# Tuning a minibinder against a bacterial GAF domain

The starting design is an 89-residue helical minibinder that lays its first helix against a helical face of a GAF domain-containing protein from a Crocinitomicaceae bacterium.

Target sequence: MTTKSALYKNLLTDIENIIDDSVPTFTNLGNITALVKERFKWFWVGFYKVNGEELILDAFQGSPACVRIAKGKGVCGKSWKENKSFIVKDVSLFKGHIACNPNSKSEIVIPIFNKRKEVVYVLDIDHDKINAFNKEDEINLRLINKLILEIV

Starting binder: NKYNGLSPRINVLLIIVLVEDYMQEELKELLEEMVKKVPEKLLNKSKKVFAEKIQELKKASSDEEKEKIFKEVLKEVKKVLKEYKEEEQ

Predicted structure:
């Protein structure tokens, strides 16, 4: 049985090795979402890109999702507005939750900062069971921001 | 120690994530400079120390204990950066 800690060790090593700064950011984020989806089997894994006053769907793995999310709206918009991560154990209890997929029951959102400390993406992961995410996930997923700093 | 299998660069970044709510901006900038500029070969000399500090940080229960660990990390970072600057000459 592979522990979650071991999954993250392998994931982070593979991300570090697969990043290529000679290709578009979208391509690298695509590979990251594919690795995360493959390794953890979460329901949906994706990035939203900041564009003006809204988040626009960027690289993702899973079912089609909301294309646009306004700043401050939903878990993703709130993460961007407040510059902080959110662990949502049960999305039905989150005020203002945007149900891009009706099967989503828990969610983690991680803001992605550039070198100037501005949020430029949010990493959004949804699962179809409640309480799928905890502090260990937040810590390791925040490390992804550090690994991609040179390309965001 | 399970952190010995990660690159020293990932381990330093993990230290930053574990402490960034408590860390002075100066120390954070120094750690980020080291990760960006110092070749992995030089970082590997400190790999065991960084792996040990990660485990200590995960177990630390008080701000005083974390602060002691920060000072030890800072000492190692300064050692690495000094060696890097000497090799850059």
């Amino acid at each position: 049985m592979t522990t979650k800690s071991a999954l993250y060790k392998n994931l982070l090593t593979d991300i570090e090795n697969i990043i290529d700064d000679s290709v578009p950011t979208f391509t690298n984020l695509g590979n990251i979402t594919a690795l995360v989806k493959e390794r953890f089997k979460w329901f949906w894994v994706g990035f939203y890109k900041v564009n003006g006053e809204e988040l626009i769907l960027d690289a993702f793995q899973g079912s089609p999702a909301c294309v646009r999310i306004a700043k401050g709206k939903g878990v993703c918009g709130k993460s961007w507005k407040e510059n902080k991560s959110f662990i949502v154990k049960d999305v039905s209890l989150f005020k203002g939750h945007i149900a891009c997929n009706p099967n989503s029951k828990s969610e983690i959102v991680i803001p992605i900062f550039n070198k100037r400390k501005e949020v430029v993406y949010v990493l959004d992961i949804d699962h179809d069971k409640i309480n799928a995410f905890n502090k260990e996930d937040e810590i390791n997923l925040r490390l992804i921001n550090k690994l991609i700093l040179e390309i965001v | 120690n399970k952190y010995n299998g990660l690159s020293p660069r990932i381990n330093v970044l993990l230290i930053i994530v574990l402490v960034e709510d408590y860390m002075q901006e100066e120390l954070k900038e120094l750690l980020e400079e080291m990760v960006k500029k110092v070749p992995e070969k030089l970082l590997n000399k400190s790999k065991k120390v960084f792996a040990e500090k990660i485990q200590e940080l995960k177990k630390a229960s008080s701000d005083e204990e974390k602060e002691k660990i920060f000072k030890e990390v800072l000492k190692e970072v300064k050692k690495v950066l000094k060696e890097y600057k000497e090799e850059e000459q």

Binder I10, L13, L14 and V17 cover a greasy patch formed by target L12, I139, L143 and L147. Around it, binder R9 pairs with target E16, binder E20 with target R142 and K146, and binder E32, on helix 2, with target K117. Ahead of helix 1, binder L6 rests on target K9 and binder S7 hydrogen-bonds to target E16.

All structures and binding outcomes here come from a model, and none has been measured. Every replacement is in the binder and is judged against the current lead, the best design so far.

## Round 1: V17→W

V17→W comes out far behind in the prediction. Valine sits mid-helix, enclosed by target I139, R142, L143 and K146, whereas the tryptophan variant finds no reliable pose. The large indole probably cannot fit that space. The starting design remains the lead.

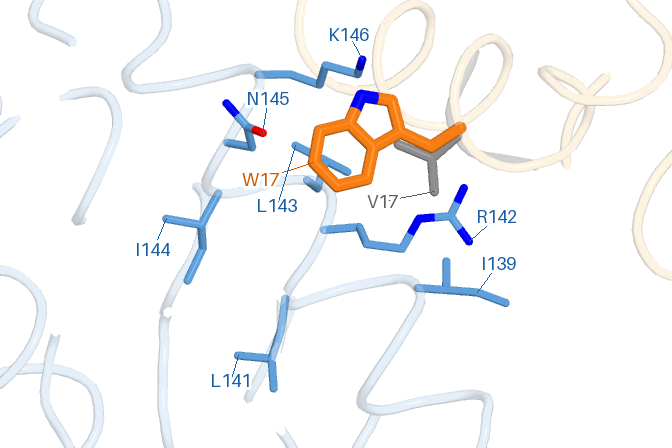
V17→W overlaid on the earlier pose near target I139, R142, L143 and K146, with the old side chain gray, the new one orange and target residues blue. These views use one predicted model apiece and draw its polar contacts as dashes; the text counts only contacts that most of the models share.

## Round 2: I10→Q + V17→M + L18→D + E20→L

I10→Q + V17→M + L18→D + E20→L is strongly disfavored by the calculation and is dropped. With no dependable pose, the cause is hard to isolate. Glutamine brings polarity to target L12 and L143, methionine lengthens an enclosed side chain, aspartate puts charge near target I139, and leucine cannot form salt bridges with target R142 and K146.

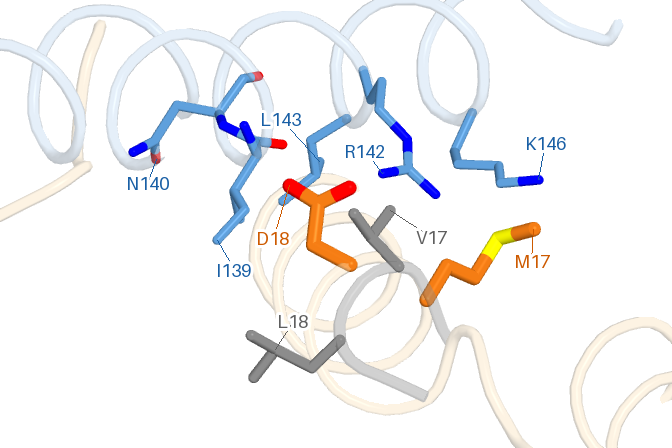
V17→M and L18→D overlaid on the earlier pose beside target I139, N140, R142, L143 and K146.

## Round 3: I16→L

I16→L outperforms the starting design in silico and becomes the current lead. Isoleucine only grazes target K146, while leucine, branching farther from the backbone, packs against it. Binder V17 also gains a backbone hydrogen bond to target R142, although binder S7 loses its bond to target E16. A better seat for helix 1 may explain the gain.

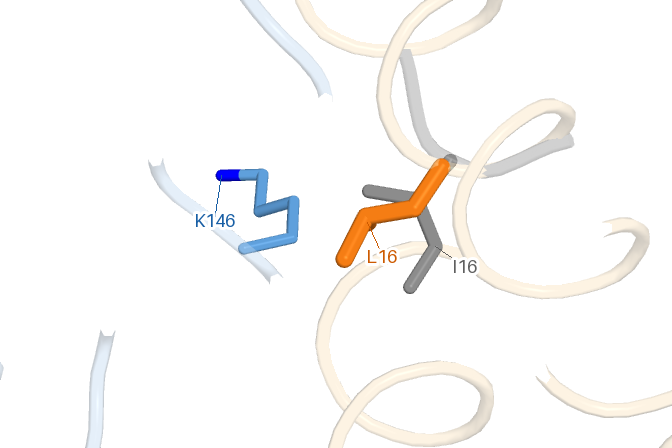
I16→L beside target K146.

## Round 4: K2→E

K2→E is more likely to bind, by the model, and is kept. This N-terminal loop lysine merely brushes target S5, but glutamate packs against target K9 and forms a salt bridge. Binder Y3 settles onto the same lysine, and binder S7 recovers its bond to target E16. Complementary charge plausibly helps hold the loop down.

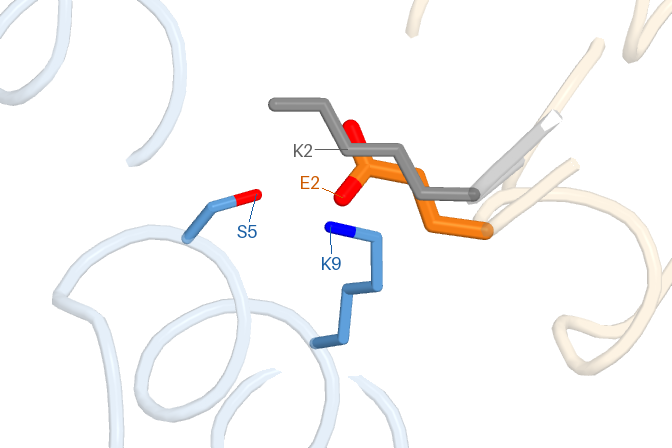
K2→E with target S5 and K9.

## Round 5: Y3→N + L6→I + I10→V + E20→R

Y3→N + L6→I + I10→V + E20→R underperforms badly in silico, so the lead stands. The model cannot place this variant with confidence. The replacements alter the loop's packing on target K9, shorten the side chain covering target L12 and E16, and turn a positive charge toward target R142 and K146. Any of these could contribute.

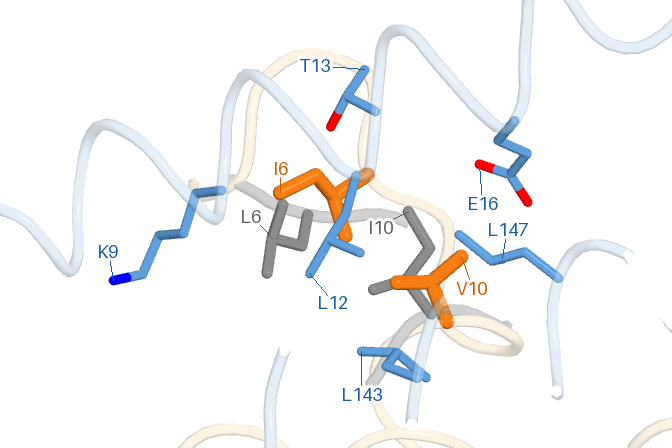
I10→V and L6→I overlaid on the earlier pose near target K9, L12, T13 and E16.

## Round 6: D21→I

With D21→I, the binder falls far behind in the prediction, and aspartate stays. Just past helix 1, it forms salt bridges with target K135 and R142. Isoleucine packs against both, and against target I139, but offers no charge. The binder's E2 salt bridge and V17 backbone hydrogen bond also disappear. Extra nonpolar contact seems a poor trade for charge pairing here.

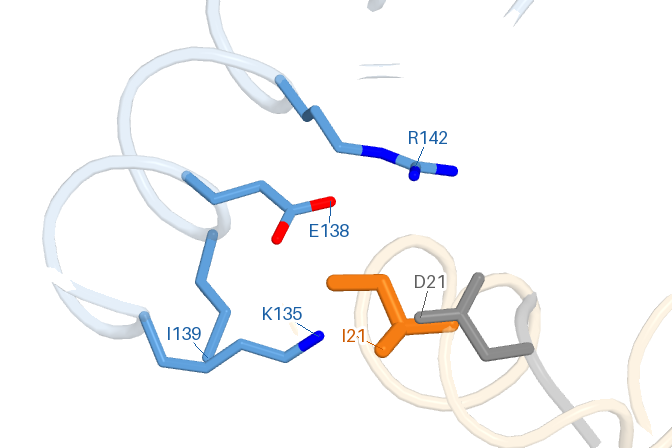
D21→I among target K135, E138, I139 and R142.

## Round 7: L18→D

L18→D is much less likely to bind, by the model, and is discarded. In the current lead, this helix 1 leucine packs against target I139, while the aspartate variant has no trustworthy pose. A short, charged side chain is probably a bad neighbor for isoleucine, and aspartate is also a poor helix former.

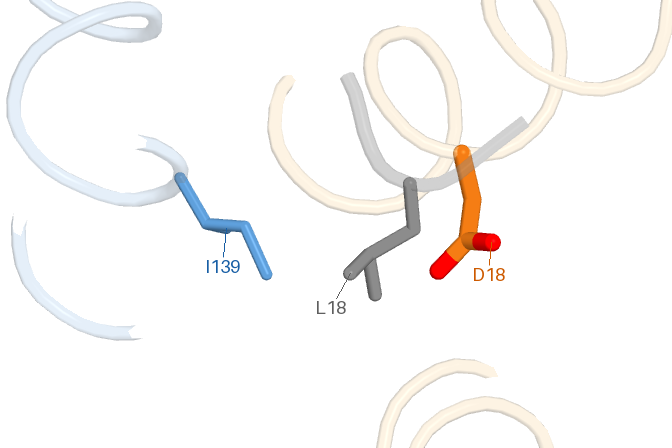
L18→D beside target I139.

## Round 8: L14→Y + V35→A

L14→Y + V35→A comes out ahead in the prediction, and both replacements carry forward. Leucine at 14 touches only target L143, whereas tyrosine extends across target I139 and N140 too. Position 35, on helix 2, makes no lasting target contact either way. The broader ring is the likelier explanation, though this round does not separate the two.

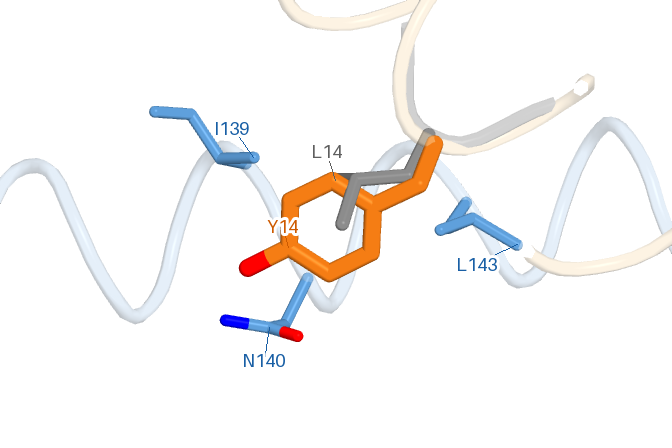
L14→Y against target I139, N140 and L143.

## Round 9: N11→Q + M23→G + K36→R + K58→I

The calculation favors N11→Q + M23→G + K36→R + K58→I, making this the current lead. Binder K58, on helix 3, had only skimmed target S5 and E136, and none of the new side chains keeps steady contact with the target. The contacts do not explain the gain, which might instead involve the binder's own fold.

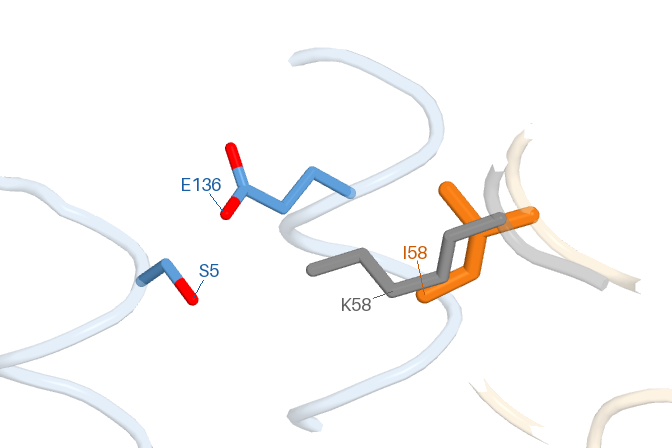
K58→I with target S5 and E136.

## Round 10: L18→Q

L18→Q underperforms the lead in silico, so leucine stays. Glutamine still packs against target I139, and binder L13 picks up contact with target L143, but its polar amide presumably matches isoleucine less well. The penalty is milder than with aspartate, consistent with a neutral, longer side chain preserving some packing.

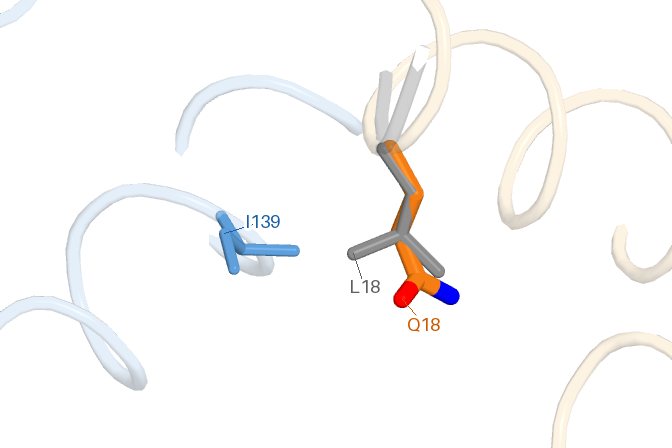
L18→Q beside target I139.

## Round 11: L6→A + I10→A + L18→A + D21→N

L6→A + I10→A + L18→A + D21→N lands far behind in the prediction and is not kept. No convincing pose emerges. The alanines cut back side chains covering target K9, L12, E16 and I139, and asparagine removes the charge facing target K135 and R142. Contacts are probably weakened at both ends of helix 1, but the individual costs are unknown.

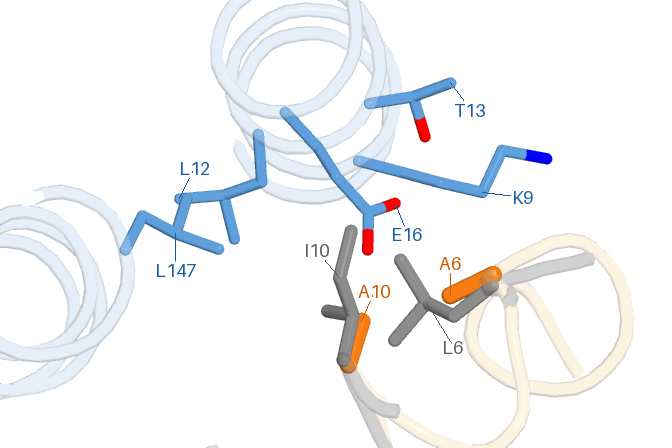
I10→A and L6→A overlaid on the earlier pose near target K9, L12, T13, E16 and L147.

## Round 12: R9→L + L18→I + E20→R + E32→F

R9→L + L18→I + E20→R + E32→F is heavily disfavored by the calculation, leaving the lead unchanged. Binder R9 had only grazed target E16, and its leucine replacement reaches target I151. F32 trades the salt bridge with target K117 for packing on target E150 and I151.

At the other end, binder R20 pairs with target E138 but sits near positive K135 and R142, with the original salt bridges gone. Binder I18 and Y14 lose target I139, and Y14 loses its hydrogen bond to target N140. The binder appears to shift toward I151 at the expense of more useful contacts, though no single replacement can be blamed.

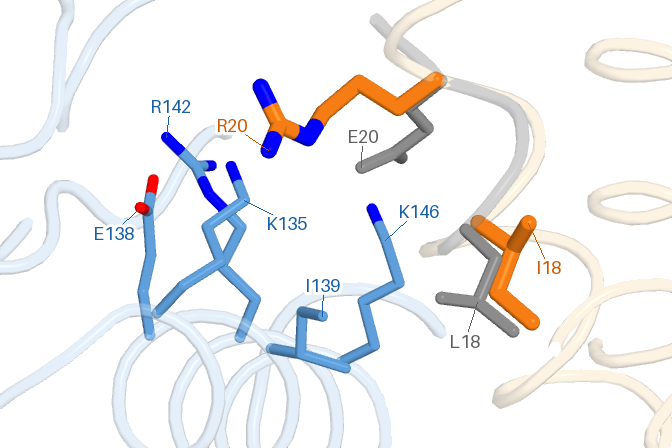
E20→R and L18→I with target K135, E138, I139, R142 and K146.

## Round 13: E20→Q

By the model, E20→Q is less likely to bind, and glutamate is retained. Glutamine packs on target R142 and hydrogen-bonds to target K146, but cannot reproduce glutamate's salt bridges to them. Binder D21 also loses its pairing with target K135. Because the two side chains are so similar in shape, the charge itself probably matters.

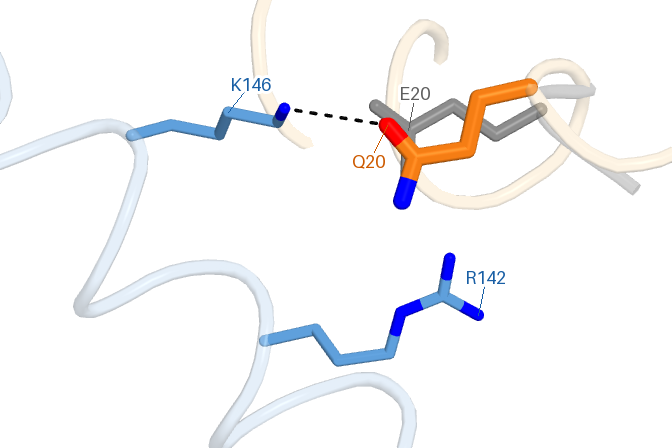
E20→Q beside target R142 and K146.

## Round 14: G23→E

G23→E comes out about level in the prediction, so the lead keeps glycine. Neither residue makes sustained target contact from this loop position. An added acid seems to offer little without a partner in reach.

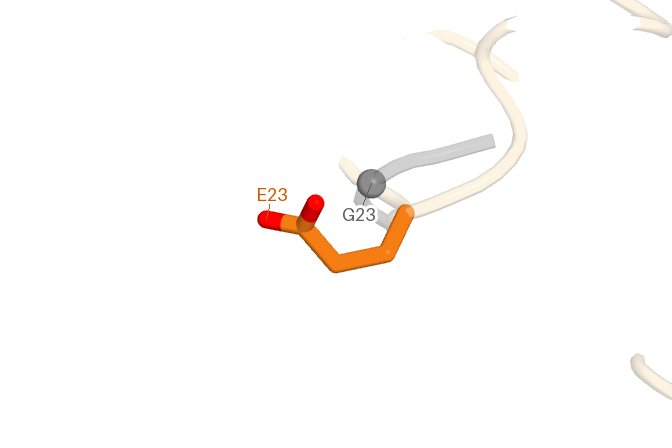
G23→E, with no target residue close enough to be drawn.

## Round 15: V17→L

V17→L falls well short of the lead in silico and is set aside. Leucine still touches target I139, R142 and L143, but loses target K146 and the backbone hydrogen bond to R142. The salt bridges from binder D21 to target K135 and binder E32 to target K117 also go. Even one extra carbon may be enough to unseat the helix.

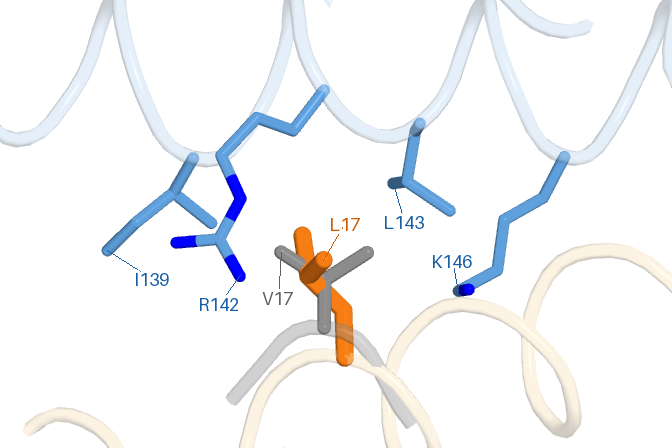
V17→L among target I139, R142, L143 and K146.

## Round 16: Y14→I

Y14→I makes the design far less likely to bind, by the model, so tyrosine stays. In the current lead, it spans target I139, N140 and L143 and hydrogen-bonds to N140. Isoleucine, like the original leucine, reaches only L143. This suggests that tyrosine's reach and hydrogen bonding matter, and supports its role in the round 8 gain.

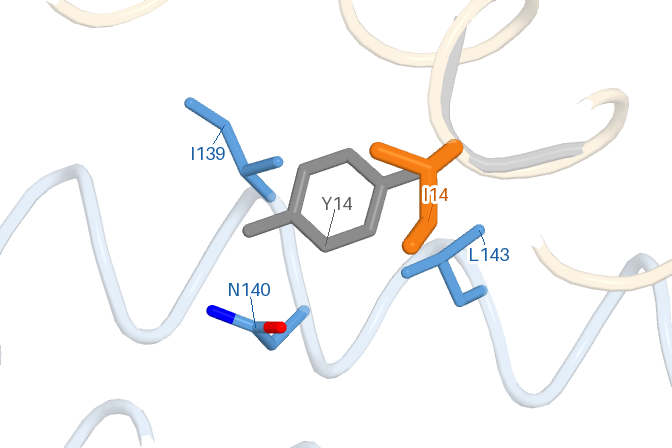
Y14→I with target I139, N140 and L143.

## Round 17: V17→F

V17→F is sharply disfavored by the calculation and is not adopted. As with tryptophan, no credible pose is found, and valine's fit among target I139, R142, L143 and K146 is lost. Every replacement tried here is larger than valine, so crowding is the simplest inference.

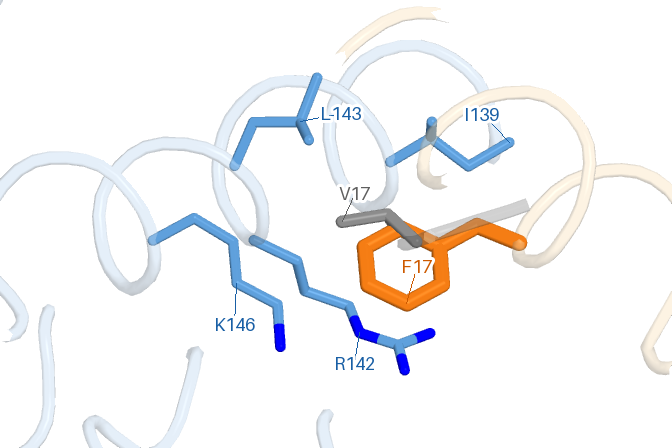
V17→F beside target I139, R142, L143 and K146.

## The final design

The overall best is the round 9 design, carrying K2→E + N11→Q + L14→Y + I16→L + M23→G + V35→A + K36→R + K58→I. It comes out far ahead of the start in the prediction, with a confidently modelled interface.

Final binder: NEYNGLSPRIQVLYILVLVEDYGQEELKELLEEMARKVPEKLLNKSKKVFAEKIQELIKASSDEEKEKIFKEVLKEVKKVLKEYKEEEQ

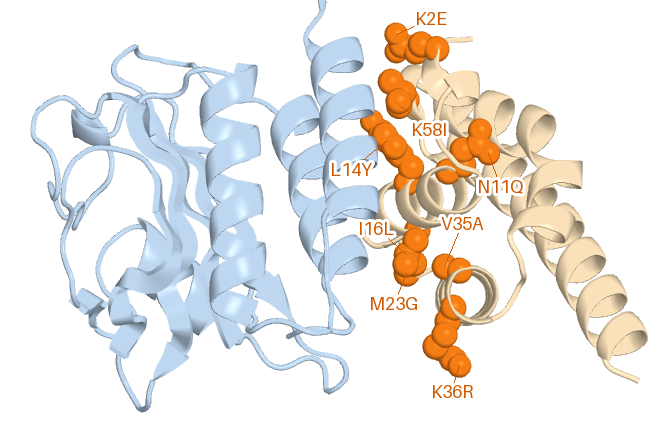
The final complex, with the target pale blue, the binder pale orange and side chains that differ from the start as orange spheres.

## What this target wants from a binder

The predictions favor a closely fitted helix across target I139, R142, L143 and K146. On the binder, that means compact valine at 17, tyrosine at 14 reaching target N140, and leucine at 18 covering target I139. Leucines at 13 and 16 lie against target K146, with leucine preferred over isoleucine at 16.

They also favor acids facing the target's positive rim: binder E20 for R142 and K146, and binder D21 for K135 and R142. Glutamate at binder position 2 beats lysine, although in the final model it hydrogen-bonds to target S5 instead of pairing with K9. Binder L6, S7, I10 and E32 complete the interface, but none is varied alone, so their individual importance is less certain.

The calculations argue against enlarging binder position 17, making 18 polar, swapping the tyrosine at 14 for a shorter aliphatic residue, or removing the negative charge at 20 or 21.